# Side-chain swaps in a minibinder for translation initiation factor 5A

The target is archaeal translation initiation factor 5A.

Target sequence: MSDVSMNEIGKMKVGRYIVLNGEPCQITNMSKSAPGKHGHAKYRVDAKNIFTGSKSNVVMTAHQHVQVPNLKKQNAQVLSISDNMAQIMDMETYETFDIEIPEELSGQLESGNTVMYWEIMGKRVLKQKLS

Starting binder sequence: NPLPGETPEERRRRIIMMLVRALLALGRELNRLRKEYRRVGGSDPRRARILRRQIEIISAIFEIIPAIIRALQ

Predicted structure:
């Protein structure tokens, strides 16, 4: 399916996701400049890359279209844990893969737990322990 | 062998669930072996070698069983 959709930046809000430089980022701040008499409003958009944490600041006109990444939420079971990595199996597809354990979940996971992960633009991030 | 009254589809699901349970059991064993390997370290080189071999074998199984499950779907 499509990895991205399109929207006008003027319709986006803090907390929503956009693609910047080919990577998914979460909007952390938007400030709007008032247009001149005949000009168009502009937005200063601050965003944080959801995988690297790198911060970006860009300026766009309000009608400018941006890519909005499609987010898939999937359940998986933890098979094994080694260091800061978990090996998990998607319970719908039965695909297995290694995924980094985020600091928020450090020390909380064991084999047999159910977790939720995001797939966004072909990359995966472990988000939540469900049981 | 199929169970009494079991359809081919029911058998497939049963086998998949057995394989999933086997993966979970192997994962728990892998966690146990890795903890023991770290505990032993250099203090018992023969024991460490045995543990490493066991970890390698179980890890290889993790590559195979999910593929079998996907093929059975």
């Amino acid at each position: 399916m499509s990895d991205v959709s399109m929207n006008e930046i003027g319709k986006m809000k803090v907390g929503r996701y956009i693609v910047l430089n080919g990577e998914p980022c979460q909007i952390t701040n938007m400030s709007k400049s008032a247009p001149g008499k005949h000009g168009h409003a502009k937005y200063r958009v601050d965003a944080k890359n959801i995988f690297t944490g790198s911060k970006s600041n860009v300026v766009m006109t309000a009608h400018q279209h941006v890519q909005v990444p499609n987010l898939k939420k999937q359940n998986a079971q933890v098979l094994s844990i080694s260091d800061n990595m978990a090996q998990i199996m998607d319970m719908e597809t039965y695909e297995t893969f290694d995924i980094e354990i985020p600091e928020e979940l450090s020390g909380q996971l064991e084999s047999g737990n159910t977790v939720m992960y995001w797939e966004i633009m072909g990359k995966r991030v472990l988000k939540q322990k469900l049981s | 062998n199929p169970l009494p009254g079991e359809t081919p589809e029911e058998r497939r699901r049963r086998i998949i669930m057995m394989l999933v349970r086997a993966l979970l059991a192997l994962g728990r064993e892998l966690n146990r072996l890795r903890k023991e390997y770290r505990r032993v370290g250099g203090s018992d080189p023969r024991r460490a070698r045995i543990l490493r071999r066991q970890i390698e074998i179980i890890s290889a199984i993790f590559e195979i069983i999910p593929a079998i499950i996907r093929a059975l779907q």

Nothing here has been tested in the laboratory: every structure and every effect on binding is a model's prediction.

## Mutant 1: P66K

Problem: What happens to binding of the target when the binder carries P66K, in its second helix?

Solution: Binding probably improves. Proline only rests against target T96, whereas lysine keeps that contact and also reaches target Q87 with a hydrogen bond, a plausible source of the gain. Elsewhere, binder L24 picks up target L79, binder R70 leaves target Y94, and binder Q73 loses its hydrogen bond to the target's E92 backbone. This mutant becomes the parent sequence, the best design so far, against which the next swap is judged.

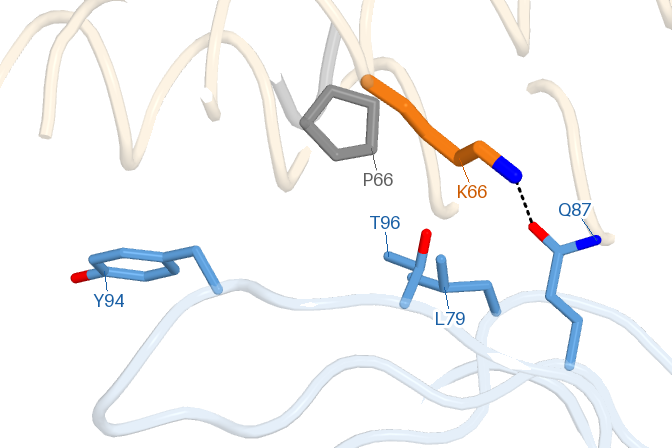
P66K near target L79, Q87, Y94 and T96, with the old side chain gray, the new one orange and the target's residues blue. Dashes in these pictures mark polar contacts in a single prediction; the text goes by what most predictions agree on, which may be fewer bonds.

## Mutant 2: R28K

Problem: Does R28K, in the binder's first helix, leave binding intact?

Solution: Yes, predicted binding is essentially untouched. Arginine only grazes target L79 and S111, and lysine settles against S111. Both are long and positively charged, which may make them interchangeable here. The parent sequence keeps R28.

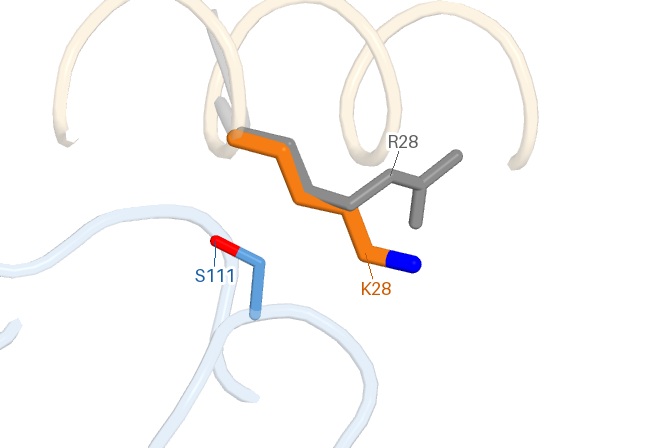
R28K beside target S111.

## Mutant 3: I16Y

Problem: Gain, loss or no change from I16Y, in the first helix?

Solution: A large predicted loss. Isoleucine lies against the ring of target Y94, but with tyrosine the model cannot place the binder reliably. A bulky aromatic side chain may not fit here. I16 stays.

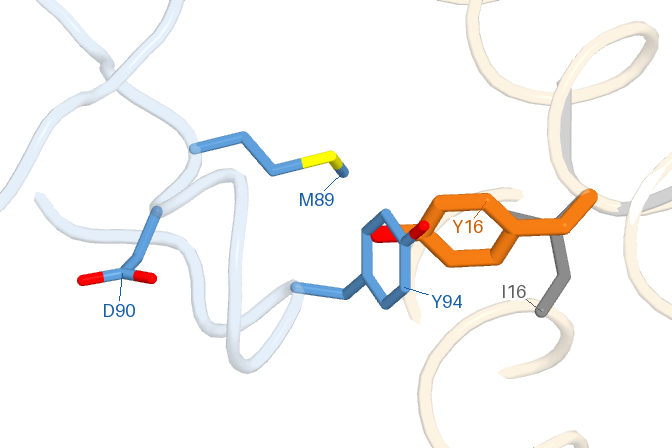
I16Y overlaid on the parent's pose, with target M89, D90 and Y94.

## Mutant 4: R38T

Problem: How does binding respond when the first helix carries R38T?

Solution: It probably stays level. Arginine forms a salt bridge with D83 in a target loop, while the short, neutral threonine makes no lasting contact. The bridge seems to contribute little, perhaps because water competes for both charges. The swap is not adopted.

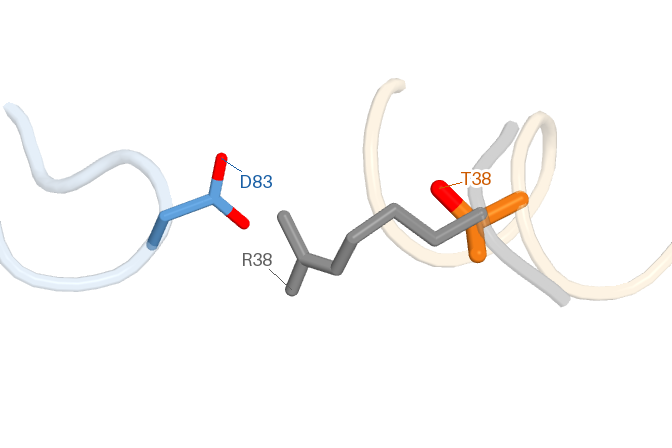
R38T with target D83.

## Mutant 5: I16V

Problem: Does I16V, in the first helix, preserve binding?

Solution: Yes, the prediction is about the same. Valine is a carbon smaller than isoleucine yet still meets target Y94, so a compact hydrophobic group appears sufficient. The parent sequence is unchanged.

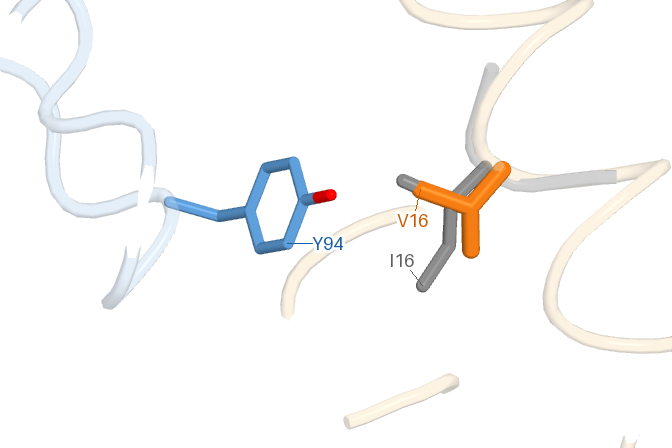
I16V beside target Y94.

## Mutant 6: G27F

Problem: Gain, loss or no change from G27F, midway along the first helix?

Solution: A large loss is predicted. Glycine sits just within reach of target L79, S80 and S111, and the phenylalanine mutant has no dependable bound structure. Having no side chain probably lets the helix lie close to the target, an approach that a ring would block. G27 stays.

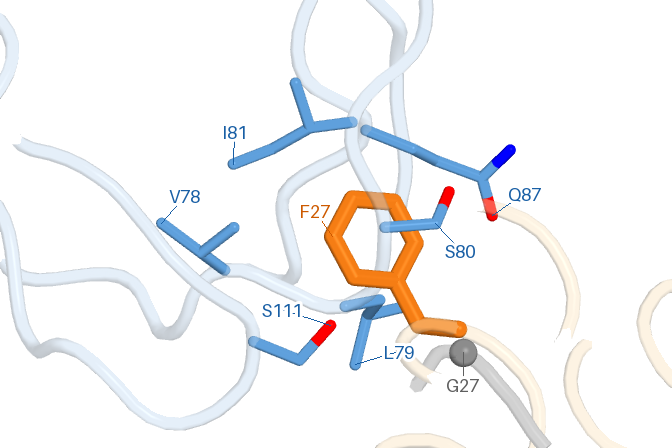
G27F overlaid on the parent's pose, with target V78, L79, S80, I81, Q87 and S111.

## Mutant 7: I16L

Problem: What happens to binding when the binder carries I16L, in the first helix?

Solution: Binding probably stays level. Leucine contacts target Y94 just as isoleucine does. Taken with valine and tyrosine, this suggests that the position accepts aliphatic side chains of varied branching but not a large ring. The parent sequence keeps I16.

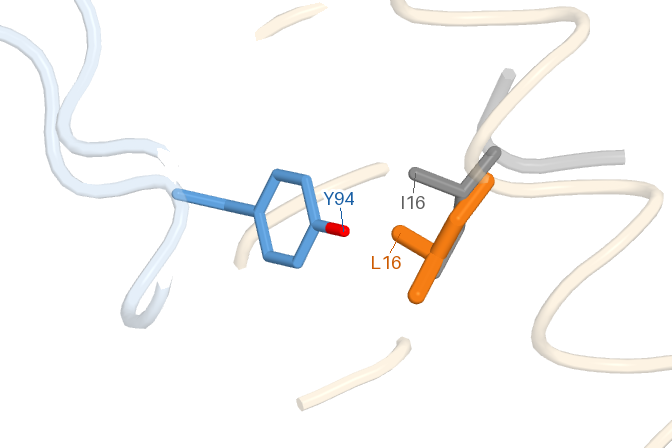
I16L beside target Y94.

## Mutant 8: N31W

Problem: Does N31W, in the first helix, leave binding intact?

Solution: No, it severely impairs predicted binding. Asparagine hydrogen-bonds to the backbone of target I81 and to target S111, whereas tryptophan leaves the binder's placement uncertain. A small amide can both donate and accept hydrogen bonds; the much larger indole probably cannot reproduce that arrangement and may crowd the site. N31 is retained.

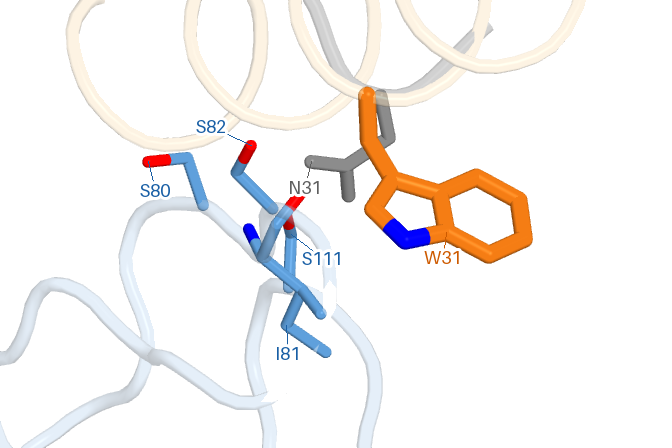
N31W overlaid on the parent's pose, with target S80, I81, S82 and S111.

## Mutant 9: L23Y

Problem: Gain, loss or no change from L23Y, in the first helix?

Solution: A large computed loss. Leucine makes a hydrophobic contact with L79 on a target strand, and no convincing complex emerges with tyrosine. Its rigid ring and polar hydroxyl probably suit this nonpolar spot poorly. L23 stays.

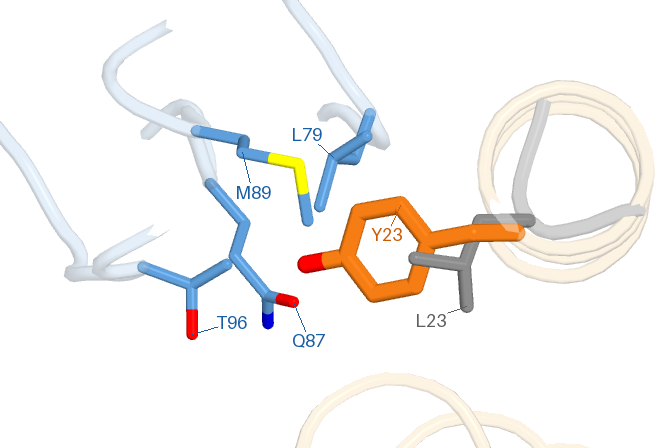
L23Y overlaid on the parent's pose, with target L79, Q87, M89 and T96.

## Mutant 10: I69V

Problem: What becomes of binding when the second helix carries I69V?

Solution: It probably holds steady. Isoleucine touches target M89 and Y94, while the shorter valine reaches only Y94. The contact with M89 therefore seems dispensable at this position. The parent sequence keeps I69.

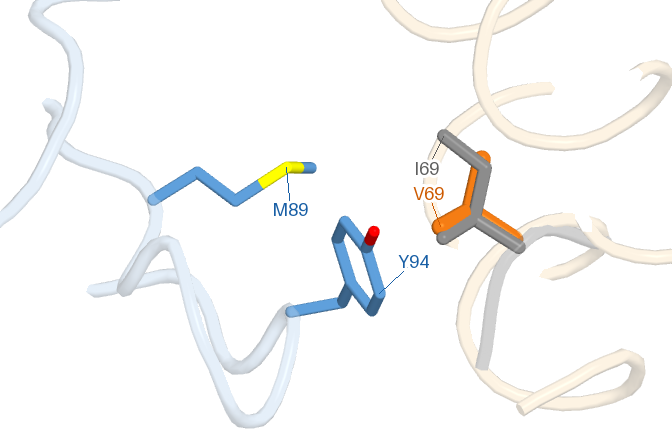
I69V with target M89 and Y94.

## Mutant 11: L24W

Problem: Does binding survive L24W, in the first helix?

Solution: No, it is predicted to weaken sharply. Leucine nestles against target Q77, L79 and G112, but the tryptophan mutant cannot be positioned with confidence. The space there is probably too tight for a double ring, hydrophobic though it is. The swap is dropped.

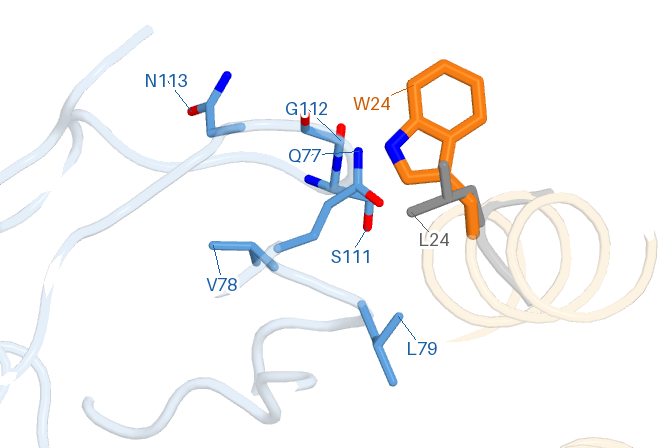
L24W overlaid on the parent's pose, with target Q77, V78, L79, S111, G112 and N113.

## Mutant 12: F62D

Problem: Gain, loss or no change from F62D, in the second helix?

Solution: A predicted loss. Phenylalanine leans on target L79 and Q87, and with aspartate the model finds no reliable binding arrangement. Replacing a nonpolar surface with a charge next to L79 is probably costly. The parent sequence keeps F62.

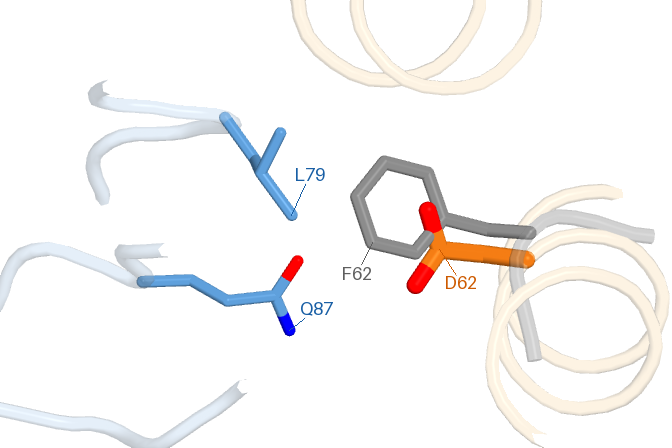
F62D with target L79 and Q87.

## Mutant 13: M17P

Problem: What happens to binding when the binder carries M17P, in the first helix?

Solution: Binding probably stays level. Methionine only brushes target Y94, and proline makes no consistent contact, so there may be little to lose. Proline often disrupts helices, but no penalty shows here. The swap is not carried forward.

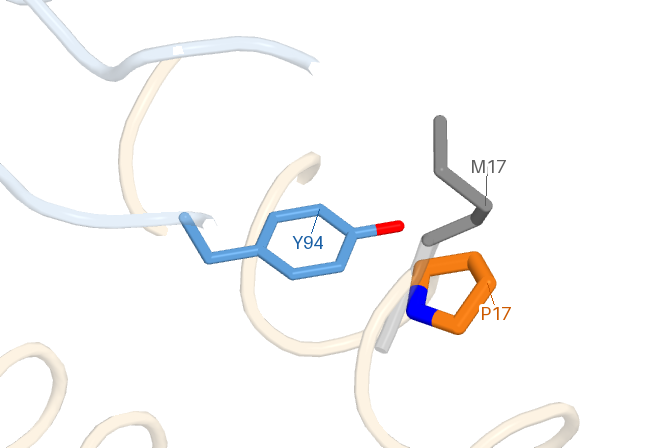
M17P with target Y94.

## Mutant 14: L24H

Problem: Does L24H, in the first helix, leave binding intact?

Solution: No, it greatly impairs modelled binding. Leucine's fit against target Q77, L79 and G112 gives way to an ill-defined complex. Histidine is much smaller than tryptophan yet also fares badly, suggesting that a flat ring or its polar nitrogen, as well as bulk, can be unwelcome here. The parent sequence is unchanged.

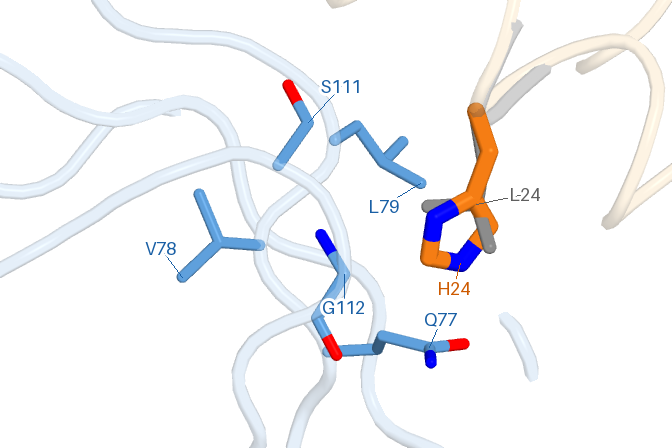
L24H overlaid on the parent's pose, with target Q77, V78, L79, S111 and G112.

## Mutant 15: M17I

Problem: Gain, loss or no change from M17I, in the first helix?

Solution: A loss is predicted. Methionine's glancing contact with target Y94 disappears, and isoleucine finds no stable partner. Proline gives up the same contact without cost, so the contacts do not explain this result. M17 stays.

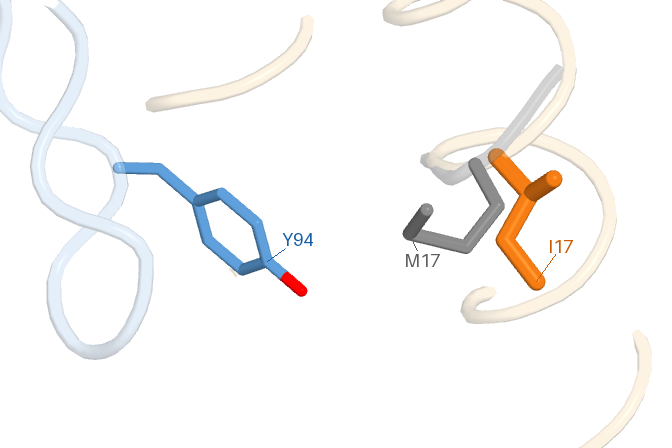
M17I with target Y94.

## Mutant 16: L24I

Problem: How does binding respond when the first helix carries L24I?

Solution: It probably improves, and by a lot. Leucine contacts target Q77, L79 and G112, whereas isoleucine sits against S111 and G112. Binder R28 also gains a hydrogen bond to the target's S111 backbone, and binder M17 now reaches target M91. Isoleucine has leucine's size but branches nearer the backbone, which may let the whole helix seat better. This mutant becomes the parent sequence, carrying P66K and L24I.

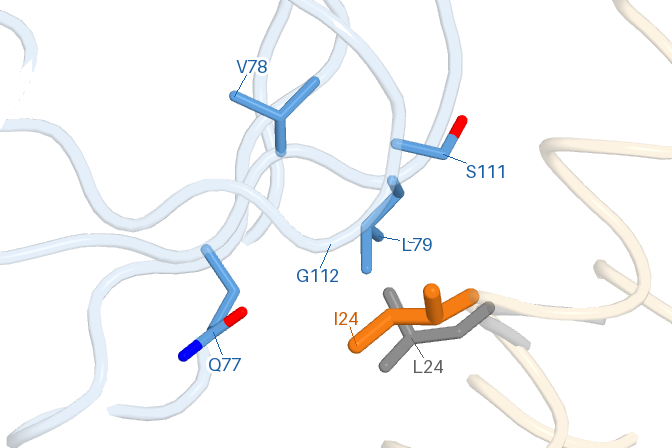
L24I with target Q77, V78, L79, S111 and G112.

## Mutant 17: F62M

Problem: Does F62M, in the second helix, preserve binding?

Solution: Yes, and it is predicted to improve it. Phenylalanine presses on target L79 and Q87, which methionine only skims. Binder R34 gains contact with target S82, while binder N31 loses some packing against target I81. These changes do not clearly explain the gain, though a flexible side chain that stays nonpolar, unlike aspartate, may ease the fit. F62M joins the parent sequence.

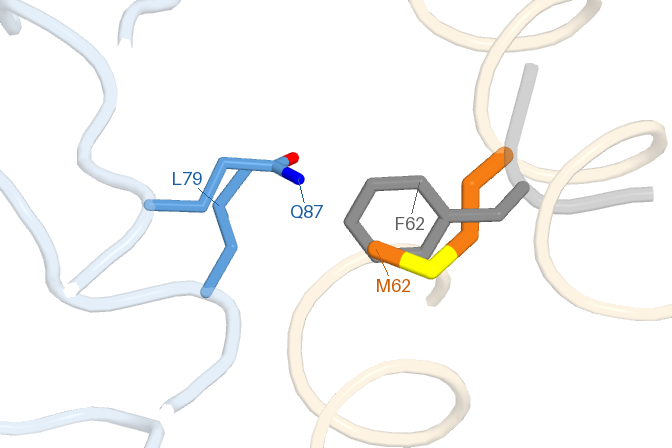
F62M with target L79 and Q87.

## Mutant 18: I24L

Problem: Gain, loss or no change from I24L, in the first helix, with K66 and M62 in place?

Solution: A predicted loss. Isoleucine's contacts with target S111 and G112 are traded for leucine's with Q77 and L79. Binder V20 and L23 pick up target M89, but binder M17 leaves target M91, and binder R28 loses its hydrogen bond to the target's S111 backbone. These losses mirror the gains from L24I, supporting the idea that branching here sets how the helix sits. I24 stays.

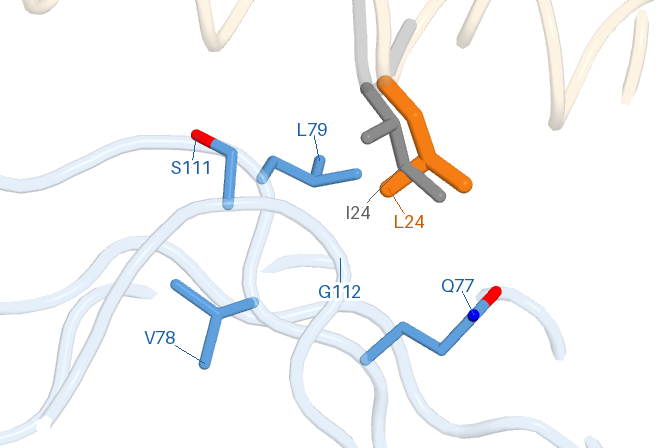
I24L with target Q77, V78, L79, S111 and G112.

## The final design

The best design overall is mutant 17, which combines P66K, L24I and F62M. It is predicted to bind far better than the starting binder, with a confidently modelled interface.

Final binder sequence: NPLPGETPEERRRRIIMMLVRALIALGRELNRLRKEYRRVGGSDPRRARILRRQIEIISAIMEIIKAIIRALQ

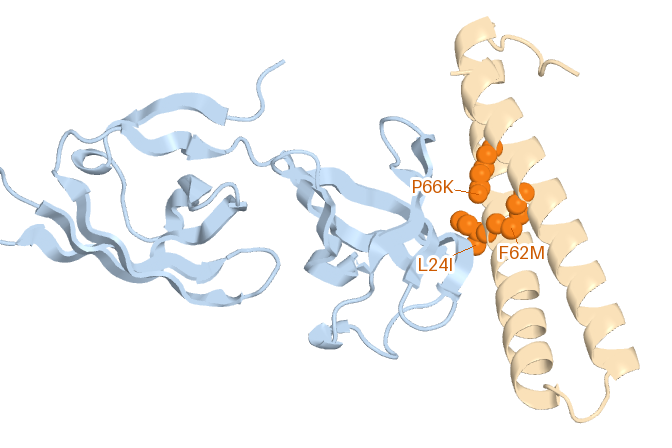
The whole final complex, with the target pale blue, the binder pale orange and the side chains that differ from the start shown as orange spheres.

## What this target wants from a binder

The predictions favor a first helix that lies close to the target, with modest side chains at its center: leucine at binder position 23 against target L79, isoleucine at 24 against target S111 and G112, and glycine at 27. They also favor asparagine at 31, hydrogen-bonded to the target's I81 backbone and S111.

On the second helix, they favor lysine at 66, which reaches target Q87, and methionine over phenylalanine at 62. Target Y94 is best met by aliphatic residues: isoleucine, valine or leucine at binder position 16, and isoleucine or valine at 69. Binder M17 and V20 cover target M91 in the final model. Lysine at 28 and threonine at 38 appear tolerated, though both were tried only before L24I.

The swaps predicted to do most harm place aromatic rings at binder positions 16, 23, 24, 27 and 31. Aspartate at 62, isoleucine at 17 and leucine in place of I24 are also disfavored.